Nanobody design against a nuclear transport factor 2 family protein

The surface this nanobody covered was largely helical and rich in methionine, with polar side chains and exposed loop backbone along its edges. It belongs to a nuclear transport factor 2 family protein from Erythrobacteraceae. All structures and outcomes here were computed rather than measured, with each mutation's effect inferred from how a predictive model rated the interface.

Target sequence: MTDSGAQRDTLSLLHAVIGGKEPPGALAERIADDAVFHSPVMHTPQEGRDLVMQYLGAALQLFSAYDFCYVREIVDGREAMLEFTLTIEGTFVNGIDVISFDEAGNINDFKVFLRPLQGMQKVREKMMAQMARG

Starting nanobody: QVQLVETGGGLVQAGGSLRLSCAASGNISSVFAFGWFRQAPGKQRELVAAIFPGGDTYYADSVKGRFTISRDNTKGSVYLQMNSLKPEDTAVYYCAAIEISPEFSFYTYWGRGTQVTVSS

The two are predicted to dock like this:
């Protein structure tokens, strides 16, 4: 109960951020100090709360503009899989957030997988374009 | 604030090599990523290469396999090694420092640019 309660609160906050009810920065208090983020397009995992928030926050900002919707959620113990869809300028993107939680209910691992190839390429393209515009 | 100064541009024959350097100064600890962009006459500025925390890199398809971006974290320097240069690589090359704001928007600092000219 207590462990699953804190974890459930963290998941609820993630949904609230995606739905625009909370700013992405609200998640920072639910990211473990030693958390790791695994980008769908880059090899090297990003370690530590600050880097995880930077990558996750940037992804959430990008995705929120393109009809991001969680469509399936599976939770077992301290693991969650949240399937989502979005559409970027007519290109369909389907992905999974695979999330692990520590005993305090904080995110300590966040991994993103995307399909199809054209969707993954479009996400990368838009992220790089945002960096170019400043 | 971040200040960027590019050096190493110049005139080179096709097939030759150049190494661009970018000296970054100021509050560089907040920089998320560095990039090299280029702008040819009459064209829009385009991303050429970027380097991210942990050392992962990105390259535009037109330069992949010929250009290498690298970073010296101790000196705050970013480099672009350009091999097998083609006349199509002629452009002003800009160093860029990319920050992520507290609102998770990108903000980009630009250098003044250095000219690269590749002759036939």
């Amino acid at each position: 109960m207590t462990d699953s309660g804190a974890q459930r609160d963290t998941l609820s906050l993630l949904h609230a951020v995606i739905g625009g009810k909370e700013p992405p920065g609200a998640l920072a208090e639910r990211i473990a100090d030693d958390a790791v983020f695994h980008s769908p397009v880059m090899h090297t995992p990003q370690e530590g709360r600050d880097l995880v928030m930077q990558y996750l926050g940037a992804a959430l900002q990008l995705f929120s503009a393109y009809d991001f919707c969680y469509v399936r959620e599976i939770v077992d113990g301290r693991e969650a899989m949240l399937e989502f869809t979005l559409t970027i300028e007519g290109t369909f993107v389907n992905g999974i957030d695979v999330i692990s939680f520590d005993e305090a209910g904080n995110i300590n691992d966040f991994k993103v997988f995307l399909r199809p190839l054209q969707g993954m390429q479009k996400v990368r393209e838009k992220m790089m374009a945002q960096m170019a515009r400043g | 604030q971040v200040q960027l100064v590019e050096t190493g541009g110049g005139l080179v024959q096709a097939g030759g090599s150049l190494r661009l350097s970018c000296a970054a100064s100021g509050n560089i600890s907040s920089v998320f990523a560095f990039g090299w962009f280029r702008q040819a006459p009459g064209k829009q500025r385009e991303l050429v290469a970027a380097i991210f925390p942990g050392g992962d890199t990105y390259y535009a398809d037109s330069v992949k396999g010929r250009f290498t971006i690298s970073r010296d974290n101790t000196k705050g320097s970013v480099y672009l090694q350009m091999n097998s240069l083609k006349p199509e690589d002629t452009a002003v090359y800009y160093c860029a420092a990319i920050e992520i704001s507290p609102e998770f928007s990108f903000y980009t600092y630009w250098g003044r640019g250095t000219q690269v000219t590749v002759s036939s």

Numbering is sequential along each chain, with no antibody scheme applied. At the start, the binder's CDR2 lay against the target's loop at M42 to Q46, while CDR3 stretched from the helix carrying Q54 to the one carrying M131. Each design was made from the best so far, the incumbent, and compared with it.

1. P53S, in CDR2, scored about level with the incumbent. The proline had packed against the target's L51 and hydrogen-bonded through its backbone to the target's Q46. Serine lost that bond and only grazed the target's L51 and Y55, so the proline's contacts seemed dispensable here. The starting design stayed.

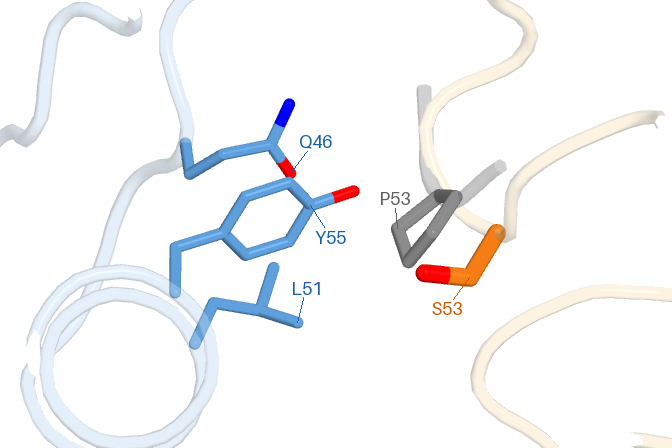
P53S beside target Q46, L51 and Y55, with the old side chain gray, the new one orange and target residues blue. These views use one predicted model apiece and draw its polar contacts as dashes; some don't hold up in repeat predictions, and the text doesn't count them.

2. F52L+D56E, both in CDR2, was computed to be strongly unfavorable and was dropped. F52 had bridged the target's M42, M128 and M131, but leucine kept only M42 and picked up Y55. D56 had hydrogen-bonded to the backbone of the target's H43 and T44. The longer glutamate gave up those bonds for a salt bridge with the target's R124. Either loss could have mattered.

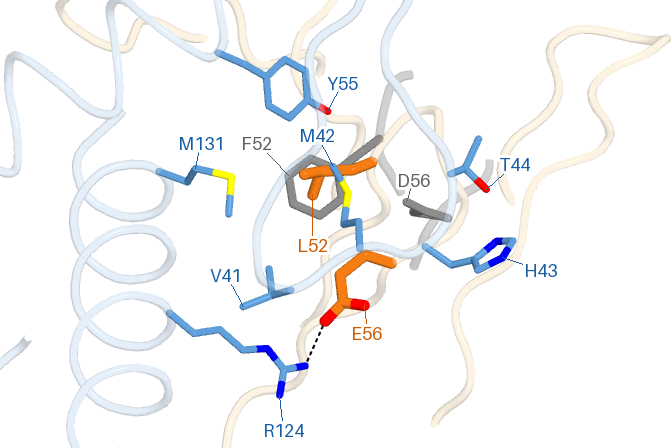
F52L+D56E with target M42, H43, T44, Y55, R124 and M131.

3. I100V+T108S, both in CDR3, was predicted to strengthen binding and became the incumbent. Valine kept the isoleucine's packing on the target's Q54 and added a backbone hydrogen bond to it, while serine lost the threonine's bond to the backbone of the target's M131. In CDR1, the backbone of S30 gained a bond to the target's Q54, and that of F32 gained bonds to Q54 and Y55. Smaller side chains may have let the loops settle closer, though neither mutation was tested alone.

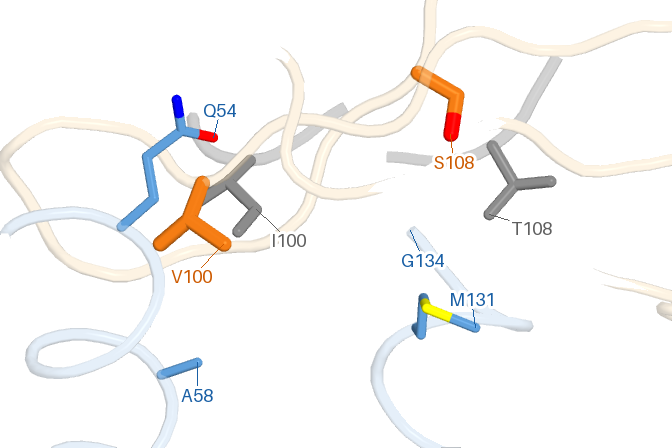
I100V+T108S with target Q54, A58, M131 and G134.

4. F52S scored far below the incumbent and was discarded. The phenylalanine had lain among the target's M42, M128 and M131, and with serine there the model could not place the binder reliably. Flexible methionine side chains pack well around an aromatic ring, and a small hydroxyl probably left that patch unfilled.

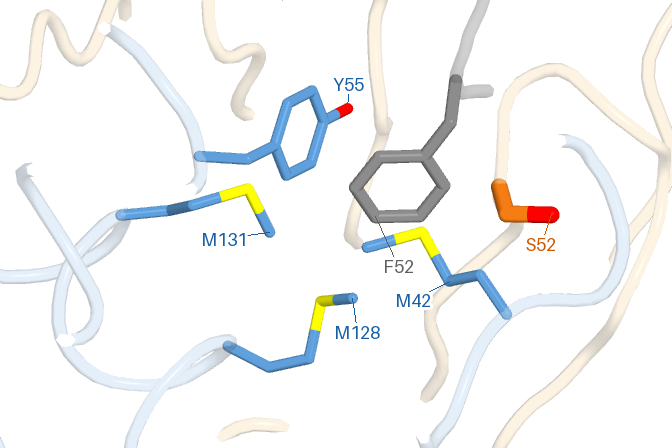
F52S with target M42, Y55, M128 and M131.

5. P53S+V100A+Y107F was predicted to weaken binding greatly and was not kept. No dependable complex emerged. P53S had been tolerated in the starting design, and Y107 in CDR3 had only brushed the target's G134. That cast some suspicion on alanine offering too little to the target's Q54, but the three effects could not be separated.

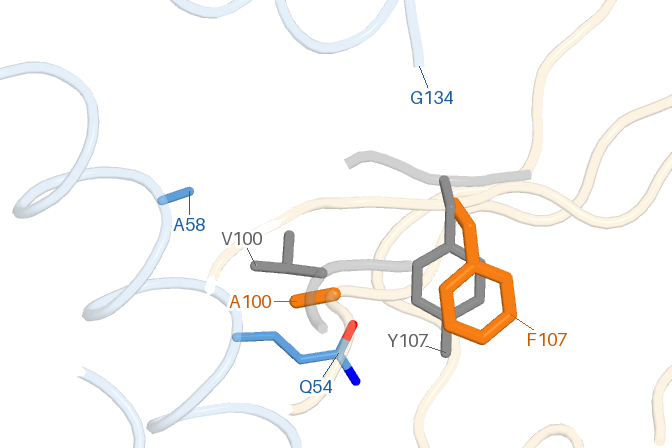
V100A and Y107F, laid onto the earlier design's pose, with target Q54, A58 and G134.

6. F52N+F104I+Y107W was also computed to be strongly unfavorable, leaving the incumbent in place. F104 in CDR3 had covered the target's P24, M53, G57, L60 and Q61, but the variant's placement was too uncertain to show what isoleucine did there. Given the serine result, polar asparagine at 52 was a plausible cause, though not an isolated one.

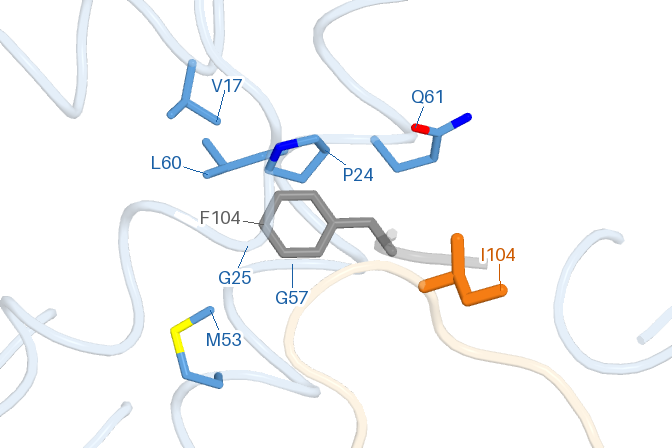
F104I, laid onto the earlier design's pose, with target P24, G25, M53, G57, L60 and Q61.

7. F52L by itself scored below the incumbent and was set aside. Leucine again touched the target's M42 and Y55 and missed M128 and M131. The binder's L47 and A50 partly took over that methionine packing, while its P53 lost hold of the target's Q46 and L51. Hydrophobicity alone apparently could not replace the ring's breadth.

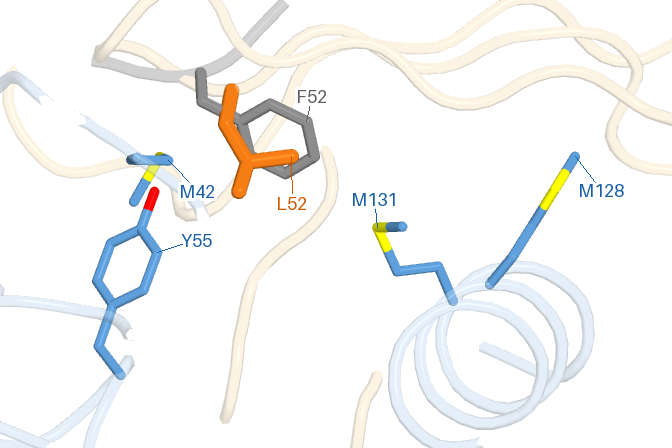
F52L with target M42, Y55, M128 and M131.

8. V100S+P102L, both in CDR3, was predicted to weaken binding sharply and was rejected. Valine had packed on the target's Q54, and P102 had shared a backbone-to-backbone hydrogen bond with the target's G25. The variant had no trustworthy binding mode, so its contacts could not say whether lost packing or a changed loop was responsible.

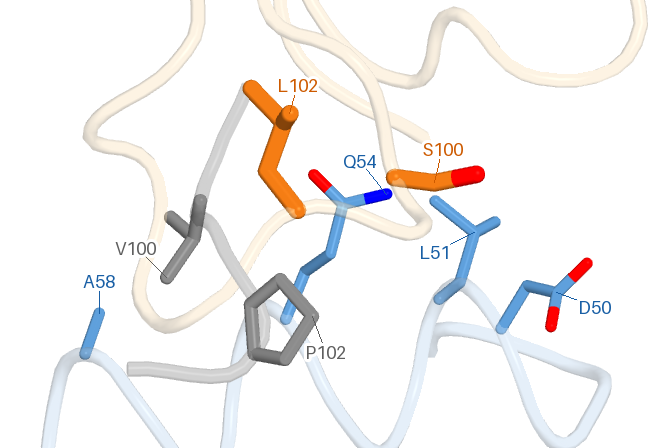
V100S+P102L, laid onto the earlier design's pose, with target D50, L51, Q54 and A58.

9. With F32Y+F104M, the design scored far below the incumbent, which stayed. F32 in CDR1 had packed between the target's Q54, Y55 and M131, where an added hydroxyl might have been hard to bury. Methionine at 104 exchanged a rigid ring for a flexible chain. The model found no convincing arrangement, so the cause remained open.

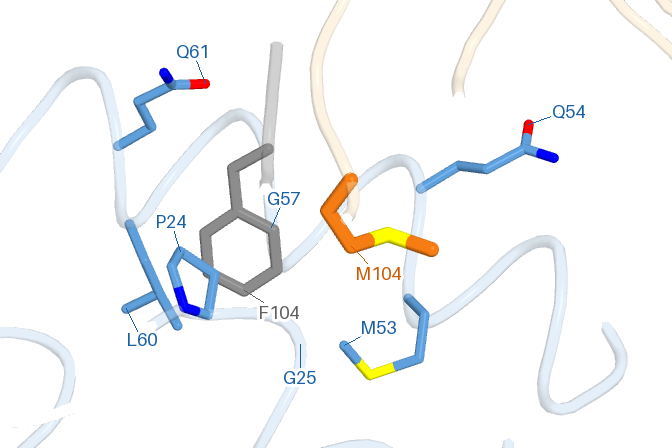
F104M with target P24, G25, M53, Q54, G57, L60 and Q61.

10. V100Q+P102A+F106V, all in CDR3, was computed to be highly unfavorable and was dropped. F106 had spanned the target's A58, M127, Q130 and M131, whereas valine made no consistent contact. The binder shifted, with its Q100 packing on the target's L51 and its A102 backbone bonding to the target's Q54 instead of G25. CDR1's backbone bonds to that helix disappeared. Losing a ring that bridged two helices may have contributed.

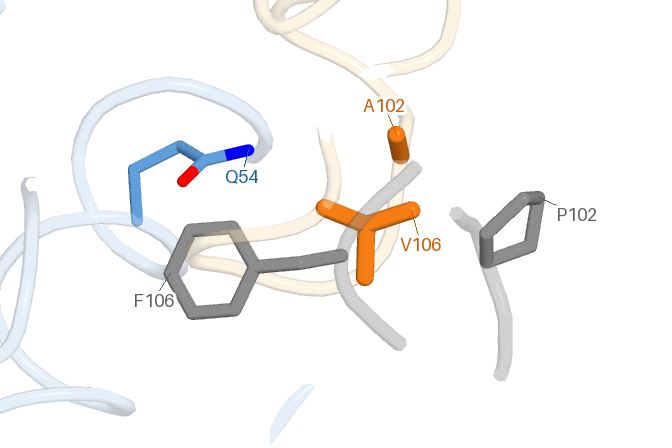
P102A and F106V near target Q54, with the old binder laid onto the new pose.

11. F104G scored above the incumbent and replaced it. Glycine gave up the ring's broad packing and only skimmed the target's P24, G57, A58 and Q61, while the binder's V100 gained packing on the target's A58. The contacts alone explained this poorly. Glycine may have eased the CDR3 turn or relieved crowding against the helix.

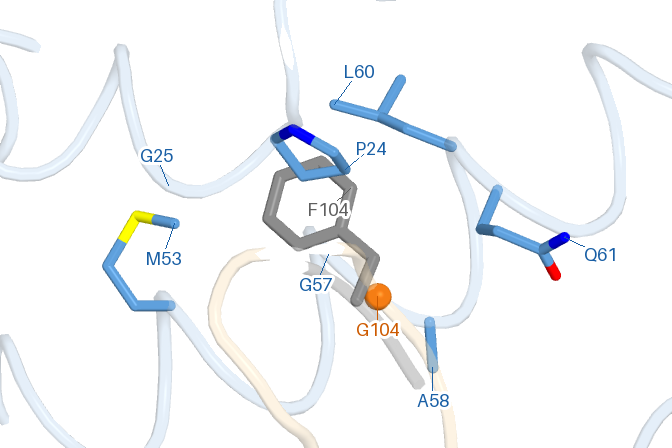
F104G with target P24, G25, M53, G57, A58, L60 and Q61.

12. F52I+V100N was predicted to weaken binding severely and was not carried forward. It removed the ring from the target's methionine patch and put a polar amide where valine had packed on the target's Q54 and A58. No reliable complex was obtained. The result fitted the earlier losses at 52 without isolating either mutation.

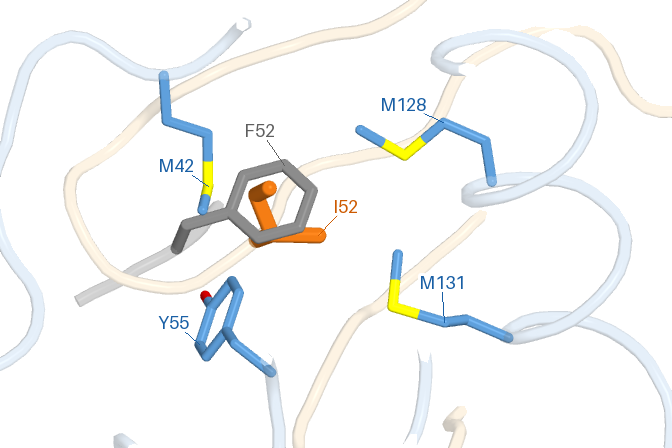
F52I with target M42, Y55, M128 and M131.

13. I98A+V100L, both in CDR3, scored far below the incumbent and was discarded. I98 had packed on the target's M131, which alanine would struggle to reach, and leucine added bulk beside the target's Q54 and A58. The binder's position was again uncertain, so both explanations were tentative.

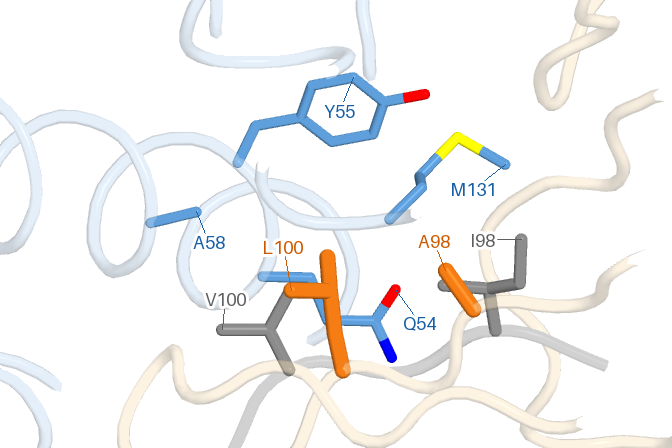
I98A+V100L with target Q54, Y55, A58 and M131.

14. V100L+G104F was computed to be unfavorable, and the incumbent held. Leucine packed on the target's Q54 and A58 but lacked valine's backbone bond. The restored ring covered the target's P24, G25, M53, G57 and Q61, yet the binder's P102 lost its bond to the target's G25 and its F106 left the target's A58. Extra bulk seemed to displace useful contacts.

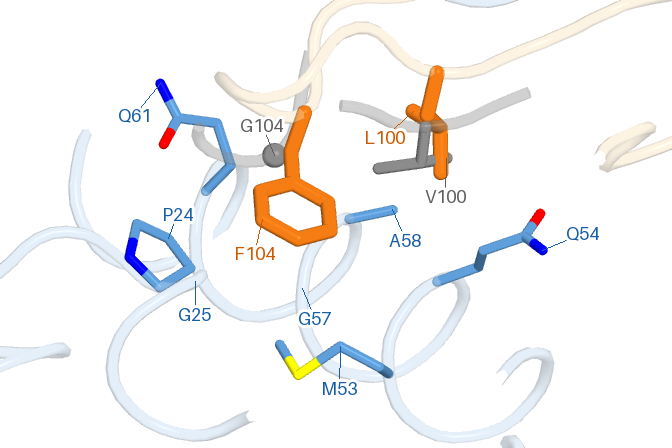
V100L+G104F with target P24, G25, M53, Q54, G57, A58 and Q61.

15. P53I+V100L+G104F was predicted to weaken binding greatly and was dropped. The CDR3 mutations packed much as in design 14. Isoleucine lay on the target's L51 and Y55 without proline's backbone bond to Q46, and CDR1 lost its bonds to the target's Q54 and Y55. Since P53I was the only difference from design 14, the steeper fall suggested that a bulky branched residue fitted poorly where serine had been tolerated.

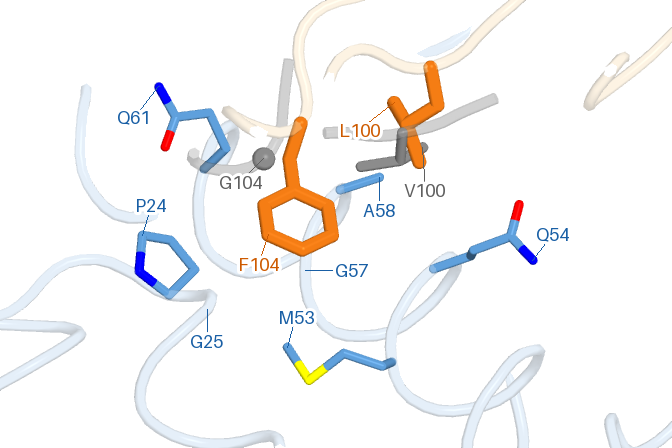
V100L and G104F with target P24, G25, M53, Q54, G57, A58 and Q61.

16. G104F+F106E scored far below the incumbent and was rejected. Glutamate abandoned the ring's packing on the target's A58, M127, Q130 and M131 and merely brushed G134. The binder moved, its F104 packed only on the target's A58, and CDR1's backbone bonds were lost. A charge probably suited this greasy site badly, although phenylalanine at 104 carried a cost of its own.

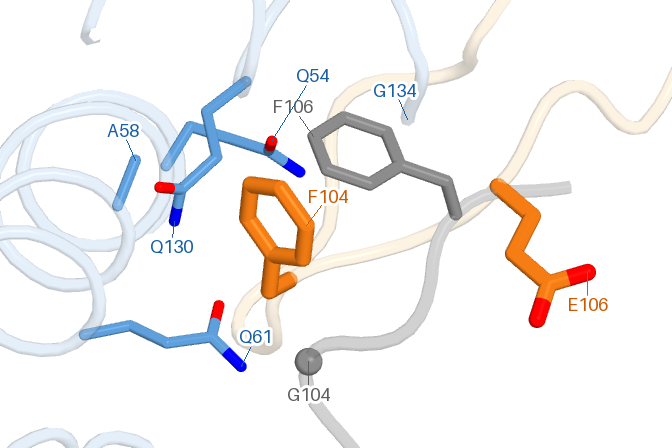
G104F+F106E with target Q54, A58, Q61, Q130 and G134, the old binder laid onto the new pose.

17. E99F+P102L+E103D, all in CDR3, was computed to be favorable and became the incumbent. Leucine kept the backbone bond to the target's G25 and added packing on it. Positions 99 and 103 stayed marginal, the first near the target's Q54 and the second near its P24 and Q61. The new packing may have helped, as may removing a negative charge, but neither was isolated. Leucine at 102, also present in design 8, was evidently acceptable in this setting.

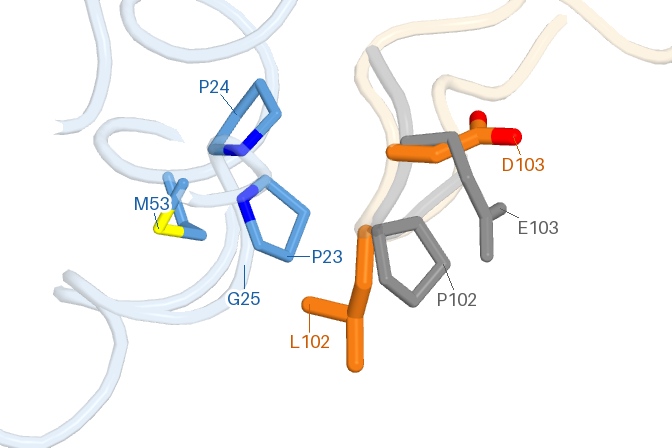
P102L and E103D with target P23, P24, G25 and M53.

18. I98R+V100L was predicted to weaken binding markedly and was not kept. Arginine still packed on the target's M131 and added hydrogen bonds to the backbone of Q130, M131 and R133, while leucine extended its packing to the target's G57. However, the binder's F32 and F52 both lost the target's M131. The new bonds apparently did not compensate for disturbing that aromatic packing.

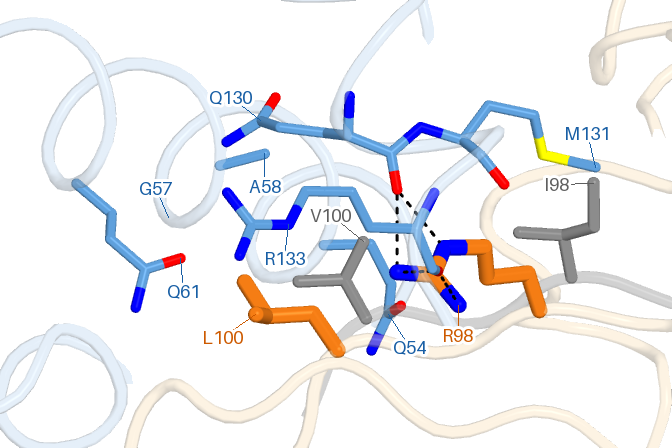
I98R+V100L with target Q54, G57, A58, Q61, Q130, M131 and R133.

The best overall was design 17, carrying E99F+I100V+P102L+E103D+F104G+T108S. It scored far above the start, and its interface was predicted with confidence.

Final nanobody: QVQLVETGGGLVQAGGSLRLSCAASGNISSVFAFGWFRQAPGKQRELVAAIFPGGDTYYADSVKGRFTISRDNTKGSVYLQMNSLKPEDTAVYYCAAIFVSLDGSFYSYWGRGTQVTVSS

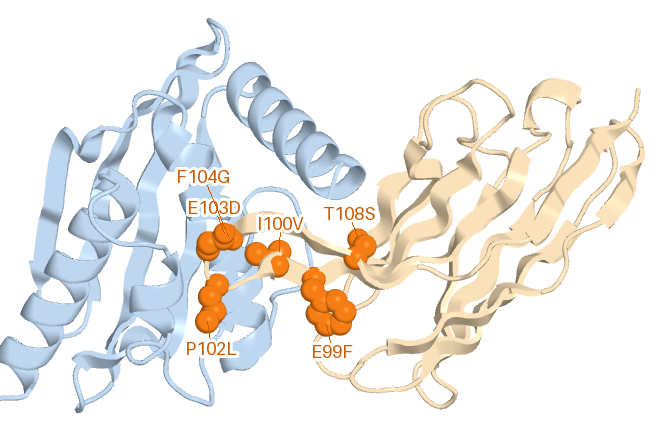
The final complex, with the target pale blue, the binder pale orange and side chains that differ from the start as orange spheres.

Against this target, the predictions favored aromatic and aliphatic packing on the methionines, edged by backbone hydrogen bonds. The clearest preference was for phenylalanine at binder position 52, spanning the target's M42, M128 and M131. The binder's F32, I98 and F106 also converged on the target's M131, and every design that altered one of them scored far lower, though always alongside other mutations. In CDR2, D56 held the target's loop backbone, and position 53 accepted proline or serine.

In CDR3, the predictions favored a compact valine at 100 against the target's Q54 and A58, a backbone bond from 102 to the target's G25, and glycine over phenylalanine at 104. They argued against small or polar replacements for the central hydrophobic residues, and against extra bulk at 53, 100 or 104, even when it brought new contacts.